# Substitutions in a nanobody against a putative type VI secretion protein

The target was a putative Zn-binding protein involved in type VI secretion, from Yersiniaceae.

Target sequence: MTKPIIVLGDKTDHGGVVTTACSGFKSQGSLVACEGDTVVCPQHGTTVIIGHAQGFSVGGKNVAREGDQTSCGARLIARHYSLSSGR

Starting nanobody, numbered sequentially: QVQLQESGGGLVQAGGSLRLSCAASGNISSISSMGWYRQAPGKERELVAGINRYGTALYADSVKGRFTISRDNAKNTVYLQMNSLKPEDTAVYYCAVWRPDDFLLESSILYWGQGTQVTVSS

Predicted structure:
């Protein structure tokens, strides 16, 4: 139903990395990122996550999910590999 | 060991309000985030709202604007104020405590309450 949640350290299709996650909640041991959190893009410098109103909100900000864009147009990629580490 | 005691469920007409309470006792120093799940007949259990130790609240979109979660740290109690209730809100509501470093997954729940029935009639 909903796409995977984005957490601190997740990447973008521009090779960027989510560098802040100020929600105060974790998913699978990692801090959950929301709209307005920072993504450092190697092509475009410091960018921010643009929110999408689906699923959950924290402090009035939408929780970021896979496919959400940053201000430079990159798309966020959820870290799926953590689900295979021992199972 | 943490024990969770829920109260406040019941039968209410659509458009009405209820306030759920969940008091935590025992080894309360290990509690970080608390919240509420619900399970309607024939549906999977779903996260409704959560609140971390700093008072930051998370809400499912289905209840945003109608439900408010809060906590009283002095009483180690979390509350769910449910306004503008709809028949679709009918479910067993479970108080839950997440592991300190995890959230959003039901498998991350360290402690569950017994559940309290909320029934919203039309």
């Amino acid at each position: 139903m909903t796409k995977p949640i984005i957490v601190l350290g997740d990447k973008t299709d521009h090779g960027g990395v989510v560098t802040t996650a100020c929600s105060g909640f974790k998913s699978q041991g990692s801090l959950v990122a929301c709209e307005g959190d920072t993504v450092v893009c190697p092509q475009h410098g410091t960018t921010v996550i643009i929110g999408h109103a689906q699923g959950f909100s924290v402090g009035g900000k939408n929780v970021a999910r896979e496919g959400d864009q940053t201000s430079c147009g990159a798309r966020l990629i959820a870290r799926h590999y953590s689900l295979s580490s021992g199972r | 060991q943490v024990q969770l005691q829920e109260s406040g469920g019941g039968l209410v007409q659509a458009g009405g309000s209820l306030r759920l309470s969940c008091a935590a006792s025992g080894n309360i120093s290990s509690i970080s985030s608390m919240g509420w799940y619900r399970q309607a007949p024939g549906k999977e259990r779903e996260l409704v709202a959560g609140i971390n130790r700093y008072g930051t609240a998370l809400y499912a979109d289905s209840v945003k604007g109608r439900f408010t979660i809060s906590r009283d740290n002095a009483k180690n109690t979390v509350y769910l104020q449910m306004n503008s209730l709809k028949p679709e809100d009918t479910a067993v509501y479970y108080c839950a405590v997440w592991r300190p470093d995890d959230f959003l997954l039901e498998s991350s729940i360290l402690y569950w309450g017994q559940g309290t029935q909320v029934t919203v009639s039309s």

All structures and binding changes came from computed predictions of each variant's interface, not from measurements.

1. The first step made F103I and L104F in the binder's CDR3. F103 had rested against target F25 and K26, with a backbone hydrogen bond to the latter, and L104 against target I5. Computed binding went up, and the variant became the parent sequence. I103 kept the F25 contact and the backbone bond, while F104 reached target I5, V32 and F56. The ring probably covered this hydrophobic patch better, although the two substitutions were not separated.

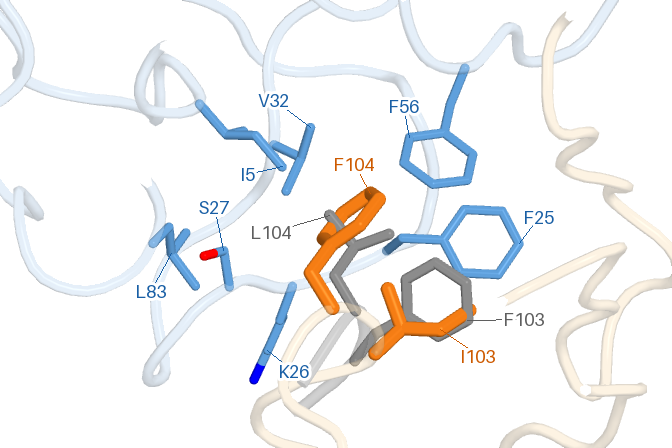
F103I and L104F near target I5, F25, K26, V32 and F56, with old side chains gray, new ones orange and target residues blue. Each close-up shows one of several predicted models, with close polar atoms joined by dashes; the discussion ignores those that don't recur across predictions.

2. I103V shortened the binder side chain lying on target F25. Predicted binding was essentially unchanged, and the parent sequence was kept. Valine still met F25, though the backbone bond to target K26 disappeared, so a smaller branched hydrophobe apparently sufficed.

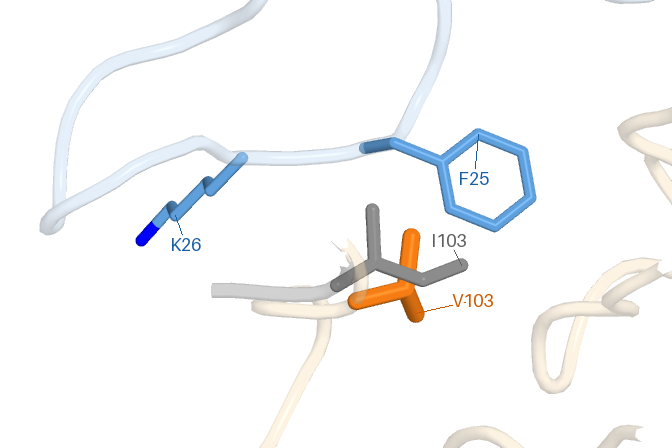
I103V beside target F25 and K26.

3. I51M, T56A and F104Y were combined. Binder I51 had grazed target F25, T56 had leaned on it, and F104 had covered the hydrophobic patch. The variant underperformed in silico and was dropped. Y104 retained target I5 and V32 but lost F56, and binder D102 no longer packed against target S27 and Q28. A hydroxyl may have suited the nonpolar patch poorly, but the other substitutions could have contributed.

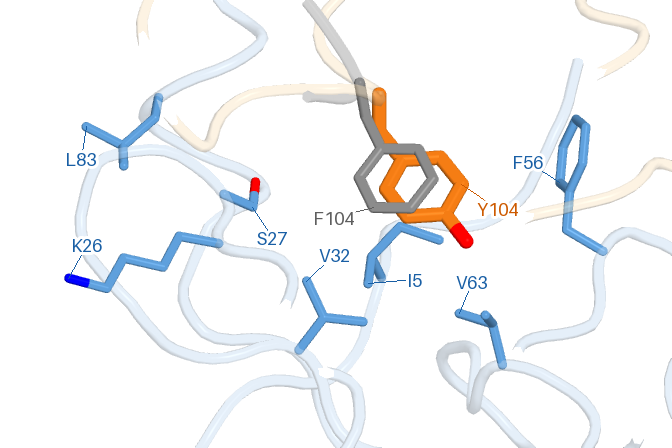
F104Y among target I5, V32, F56 and V63.

4. This step introduced G50R, Y59S and I103T. Binder G50 had brushed target F25, Y59 had paired its backbone with target S57, and I103 had engaged target F25 and K26. The set was predicted to weaken binding. R50 reached F25 and S59 kept the backbone bond, but T103 lost both F25 and its bond to K26, while binder D102 released target S27 and Q28. Polar threonine was plausibly a poor partner for the aromatic ring.

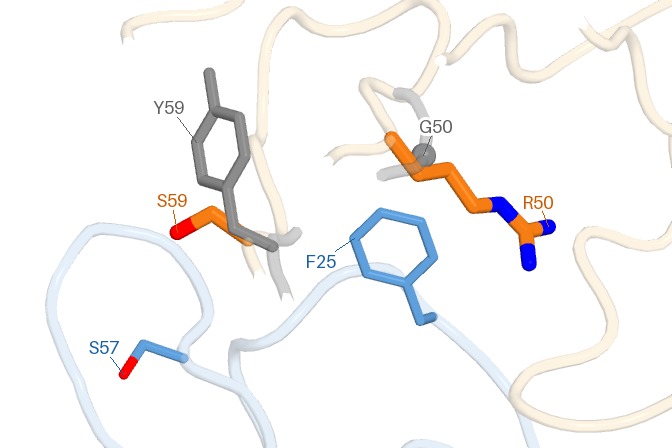
G50R and Y59S with target F25 and S57.

5. P100W, D102E and I103L all fell in CDR3. P100 had skimmed target K26, D102 had lain against target S27 and Q28 and bonded to the Q28 backbone, and I103 had sat on target F25. Computed binding held level, so none was adopted. E102 added contact with K26 and a bond to the backbone of target G29. L103 stayed on F25, and the backbone bond to K26 passed from it to binder D101. The loop seemed to have traded comparable interactions.

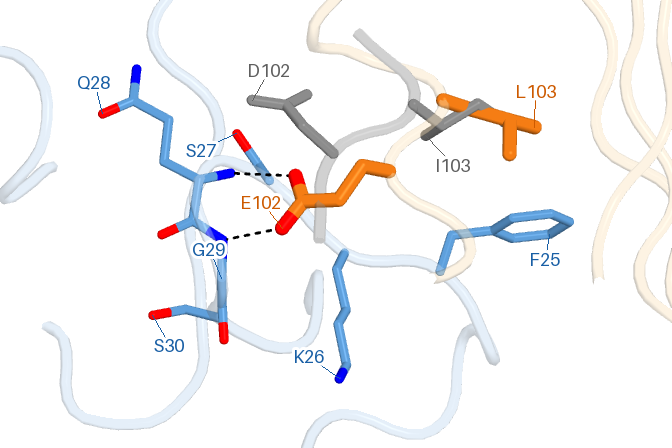
D102E and I103L along target F25 through S30.

6. S33V and L58T replaced a CDR1 serine at the edge of target F25 and a CDR2 leucine nestled against target F25, F56 and V58. Together they were predicted to destabilize the complex. No reliable pose emerged, so new contacts could not be assigned. Threonine, smaller and more polar, may have failed to bridge those hydrophobic side chains.

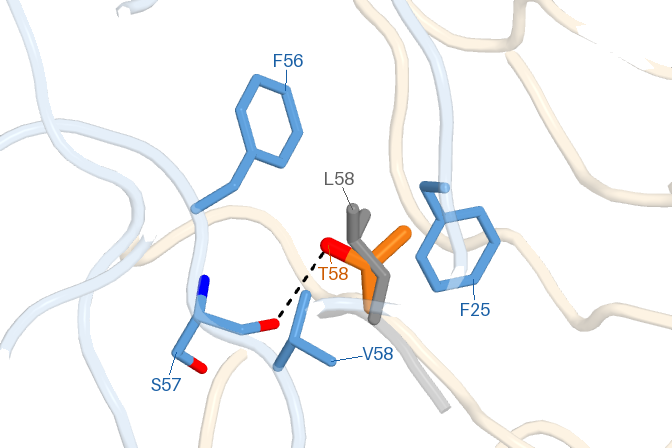
L58T with target F25, F56, S57 and V58.

7. S33E added a charge near target F25, while D102L removed the carboxylate beside target S27 and Q28. Computed binding went down. E33 found no lasting partner, and L102 touched Q28 without hydrogen bonding to it. Binder I103 also lost its backbone bond to target K26. A leucine side chain cannot accept a hydrogen bond, which may have loosened the pairing of the two loops.

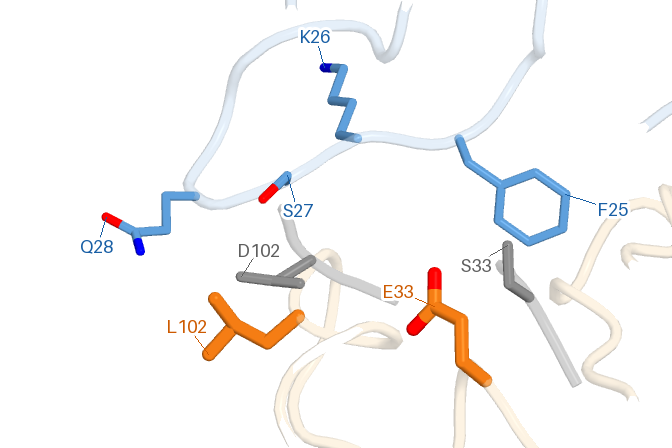
S33E and D102L near target F25, K26, S27 and Q28.

8. R53Y, D101N and F104G came together. Binder R53 had made no persistent contact, D101 had formed backbone bonds with target Q28 and G29, and F104 had lain on target I5, V32 and F56. This variant underperformed the parent sequence in silico. Y53 stayed clear of the target, N101 bonded through its backbone to target K26, and G104 left the patch uncovered. Losing the ring was the likeliest cause, though it was not isolated.

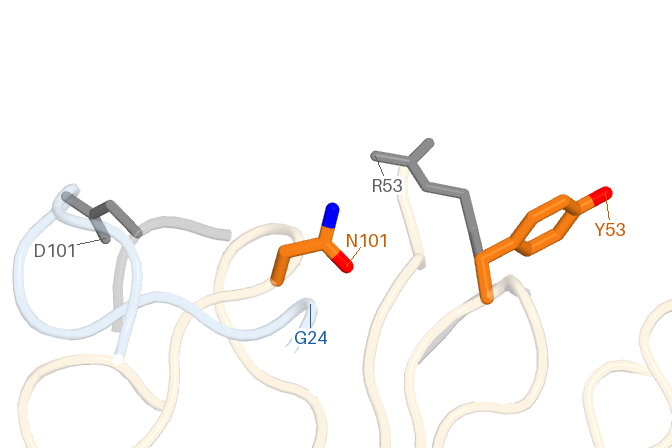
R53Y and D101N with target G24, the earlier binder superimposed on the new pose.

9. P100E alone replaced a CDR3 proline that had only grazed target K26. It was predicted to strengthen binding and entered the parent sequence. E100 itself still scarcely met K26, but its neighbors gained: D101 formed a backbone bond with K26, and D102 packed against that lysine and bonded to the backbone of target G29. Removing proline's constraint may have let the loop settle, perhaps helped by a negative charge near the lysine.

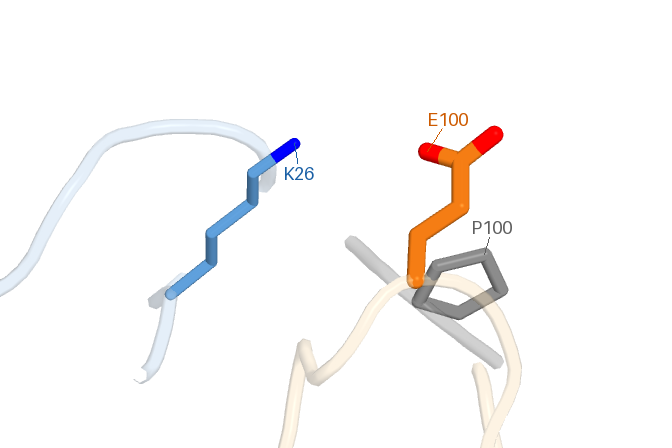
P100E beside target K26.

10. I31K and T56G altered a CDR1 residue with no regular target partner and a CDR2 residue that lightly touched target S23, F25 and V58. The variant matched the parent sequence in silico and was not retained. K31 remained off the interface and G56 merely brushed F25, suggesting that both positions were peripheral.

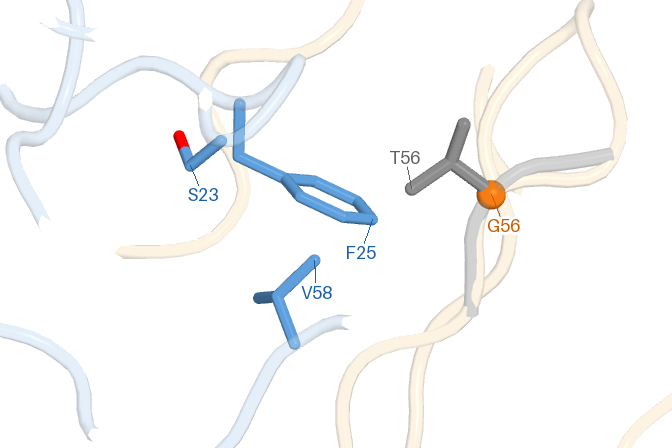
T56G near target S23, F25 and V58.

11. F104P removed the binder ring seated against target I5, S27, V32 and F56. Computed binding fell sharply. Proline made no sustained contact, and binder D102 lost its packing against target K26 and S27 and its bond to target Q28. This single substitution showed the position's importance in the model, probably through both the vacated patch and a constrained backbone.

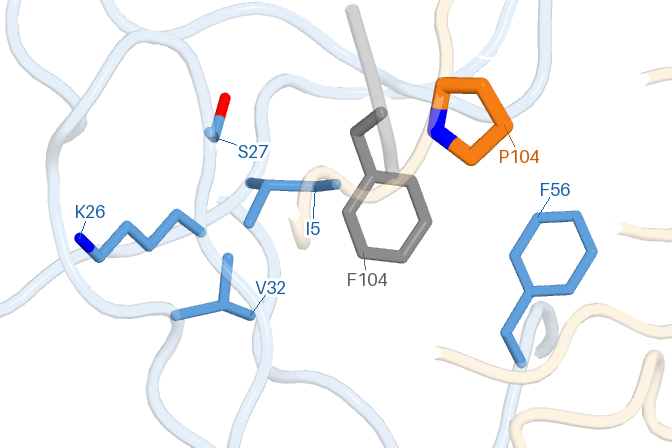
F104P with target I5, S27, V32 and F56.

12. Y59W, F104L and L105V changed the binder residue backbone-bonded to target S57, the ring on the hydrophobic patch, and a leucine skirting target Q28. They were predicted to weaken binding greatly. Yet W59 kept its bond, L104 still reached target I5, V32 and F56, and V105 took over target S27. These contacts explained little of the decline. It may have arisen nearby, where binder D102 lost contacts with target Q28 and G29, and binder I103 its bond to target K26.

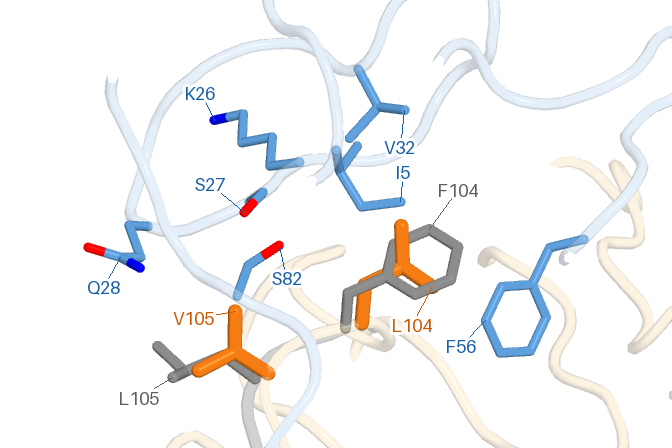
F104L and L105V near target I5, S27, Q28, V32 and F56.

13. S29D, at a binder position away from the interface, accompanied F104T, where the ring had spanned target I5, S27, V32 and F56. The pair was predicted to destabilize the complex. D29 found no partner. T104 kept I5 and S27 and hydrogen bonded to the serine, but no longer reached V32 or F56. The new polar bond apparently could not repay the lost hydrophobic coverage.

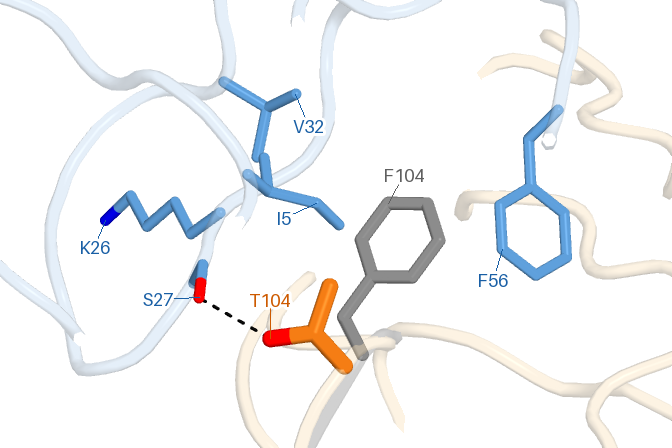
F104T beside target I5, S27, V32 and F56.

14. L58W and Y59F altered adjacent CDR2 residues, the first lodged against target F25, F56 and V58 and the second paired with the backbone of target S57. The variant underperformed by a wide margin in silico and could not be placed with confidence. Because Y59F removed only a hydroxyl, crowding by the bulky tryptophan seemed the more likely cause.

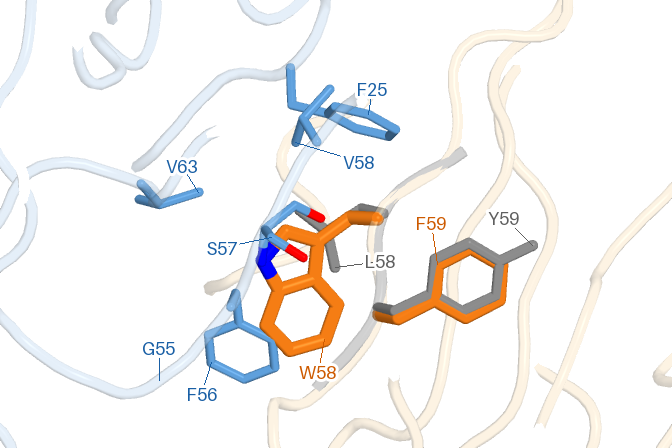
L58W and Y59F, overlaid on the earlier pose, with target F25, F56, S57 and V58.

15. D102L, I103F and F104L were made next. Binder D102 had engaged target K26 through G29, I103 target F25 and K26, and F104 the hydrophobic patch. Computed binding dropped steeply, leaving no dependable pose. The step reversed the favorable pair from step 1 and removed a hydrogen-bonding side chain, losses that plausibly compounded.

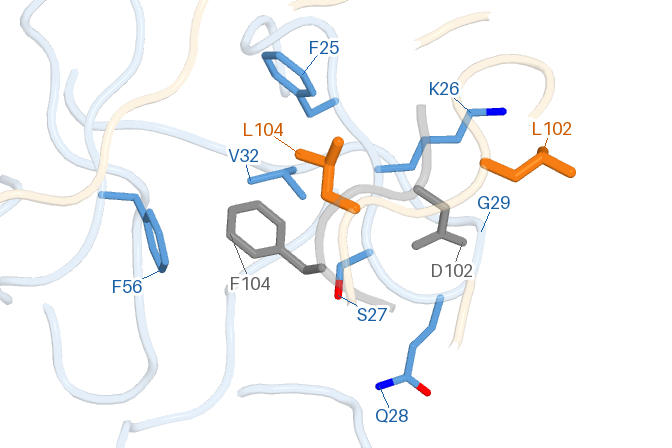
D102L and F104L, overlaid on the earlier pose, with target F25 through G29, V32 and F56.

16. N52Q lengthened a CDR2 side chain that had hydrogen bonded to the backbone of target G24 and rested on target F25. The substitution was predicted to weaken binding. Glutamine kept F25 but lost the G24 bond. Binder D101 also lost its bond to target K26, and D102 its packing against target K26 and Q28. The extra methylene probably carried the amide out of position.

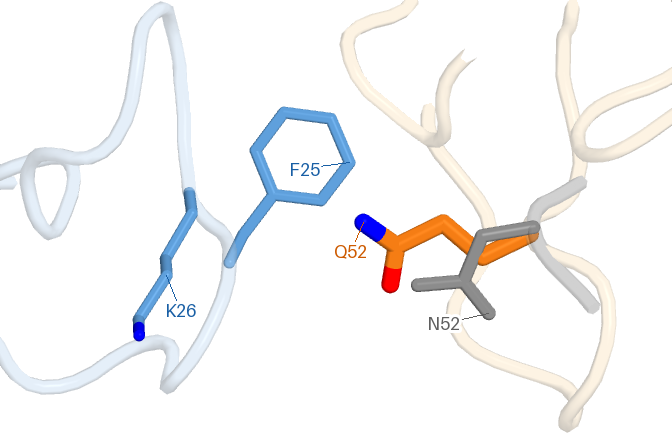
N52Q with target F25 and K26, the earlier binder superimposed on the new pose.

17. L58Y, I103S and F104Q replaced binder hydrophobes that between them had covered target I5, F25, V32, F56 and V58. The combination was predicted to destabilize the complex severely, and its pose was too uncertain to interpret. Polar groups probably matched this nonpolar surface badly, though no single substitution could be blamed.

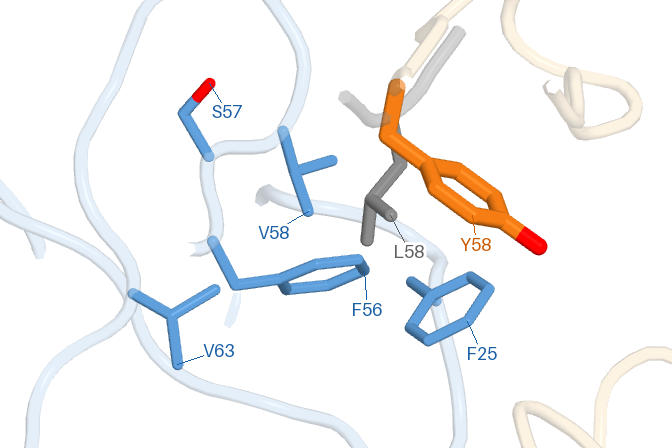
L58Y among target F25, F56, V58 and V63.

18. I31K, D101N and L105S were introduced together. Binder I31 had lain off the interface, D101 had touched target F25 and bonded to the backbone of target K26, and L105 had brushed target Q28. The variant outperformed the parent sequence in silico and replaced it. N101 kept the aspartate's contacts, added packing against K26, and hydrogen bonded to the backbone of target G24, while K31 and S105 gained nothing. An amide can donate a hydrogen bond where a carboxylate cannot, making D101N a plausible but unproven source of the gain. In step 8, the missing F104 ring may have masked any such benefit.

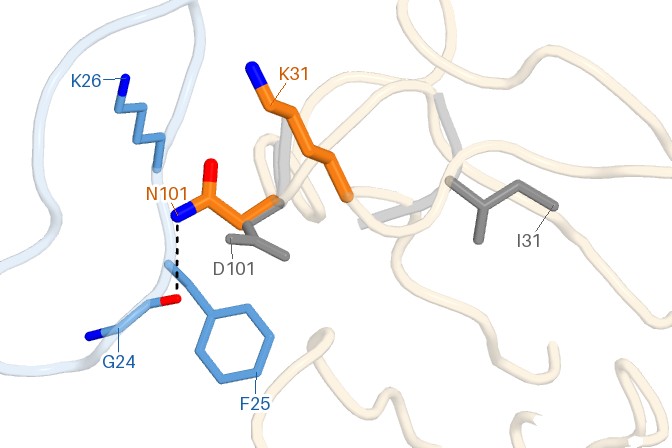
I31K and D101N with target G24, F25 and K26.

19. L58N, Y59G and D102S changed the binder's leucine on target F25, F56 and V58, its tyrosine paired with target S57, and its aspartate along target K26 through G29. Computed binding went far down, and no credible pose was found. Hydrophobic packing, strand pairing and loop hydrogen bonds may all have suffered at once.

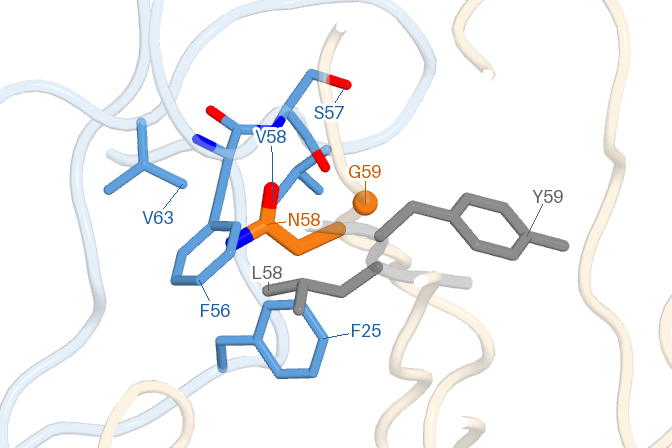
L58N and Y59G near target F25, F56, S57 and V58.

The best design was the parent sequence from step 18, carrying I31K, P100E, D101N, F103I, L104F and L105S. It far outperformed the starting nanobody in silico, with an interface predicted at moderate confidence.

Final sequence: QVQLQESGGGLVQAGGSLRLSCAASGNISSKSSMGWYRQAPGKERELVAGINRYGTALYADSVKGRFTISRDNAKNTVYLQMNSLKPEDTAVYYCAVWRENDIFSESSILYWGQGTQVTVSS

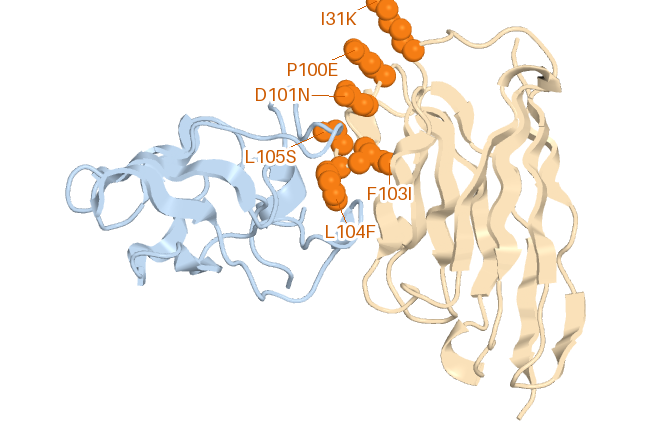
The final complex, with the target pale blue, the binder pale orange and side chains that differ from the start as orange spheres.

The predictions favored a binder that covered the target's hydrophobic surface around F25 and F56. This meant leucine at binder position 58, phenylalanine at 104, and an aliphatic residue at 103, where valine served about as well as isoleucine. Framework residues L47 and A60 completed the packing against target F56.

Around that core, the models favored short polar side chains bonding to the target's loop backbone: binder N52 and N101 to target G24, and binder D102 to target Q28 and G29, with glutamate apparently tolerated at 102. Glutamate was also preferred to proline at binder position 100. Binder Y59, D61 and K64 supplied hydrogen bonds along target G55 and S57.

The predictions disfavored proline at binder position 104 and glutamine at 52. Every variant that replaced L58 or F104, made position 103 polar, or removed the acid at 102 also underperformed in silico, although most of that evidence came from combined substitutions.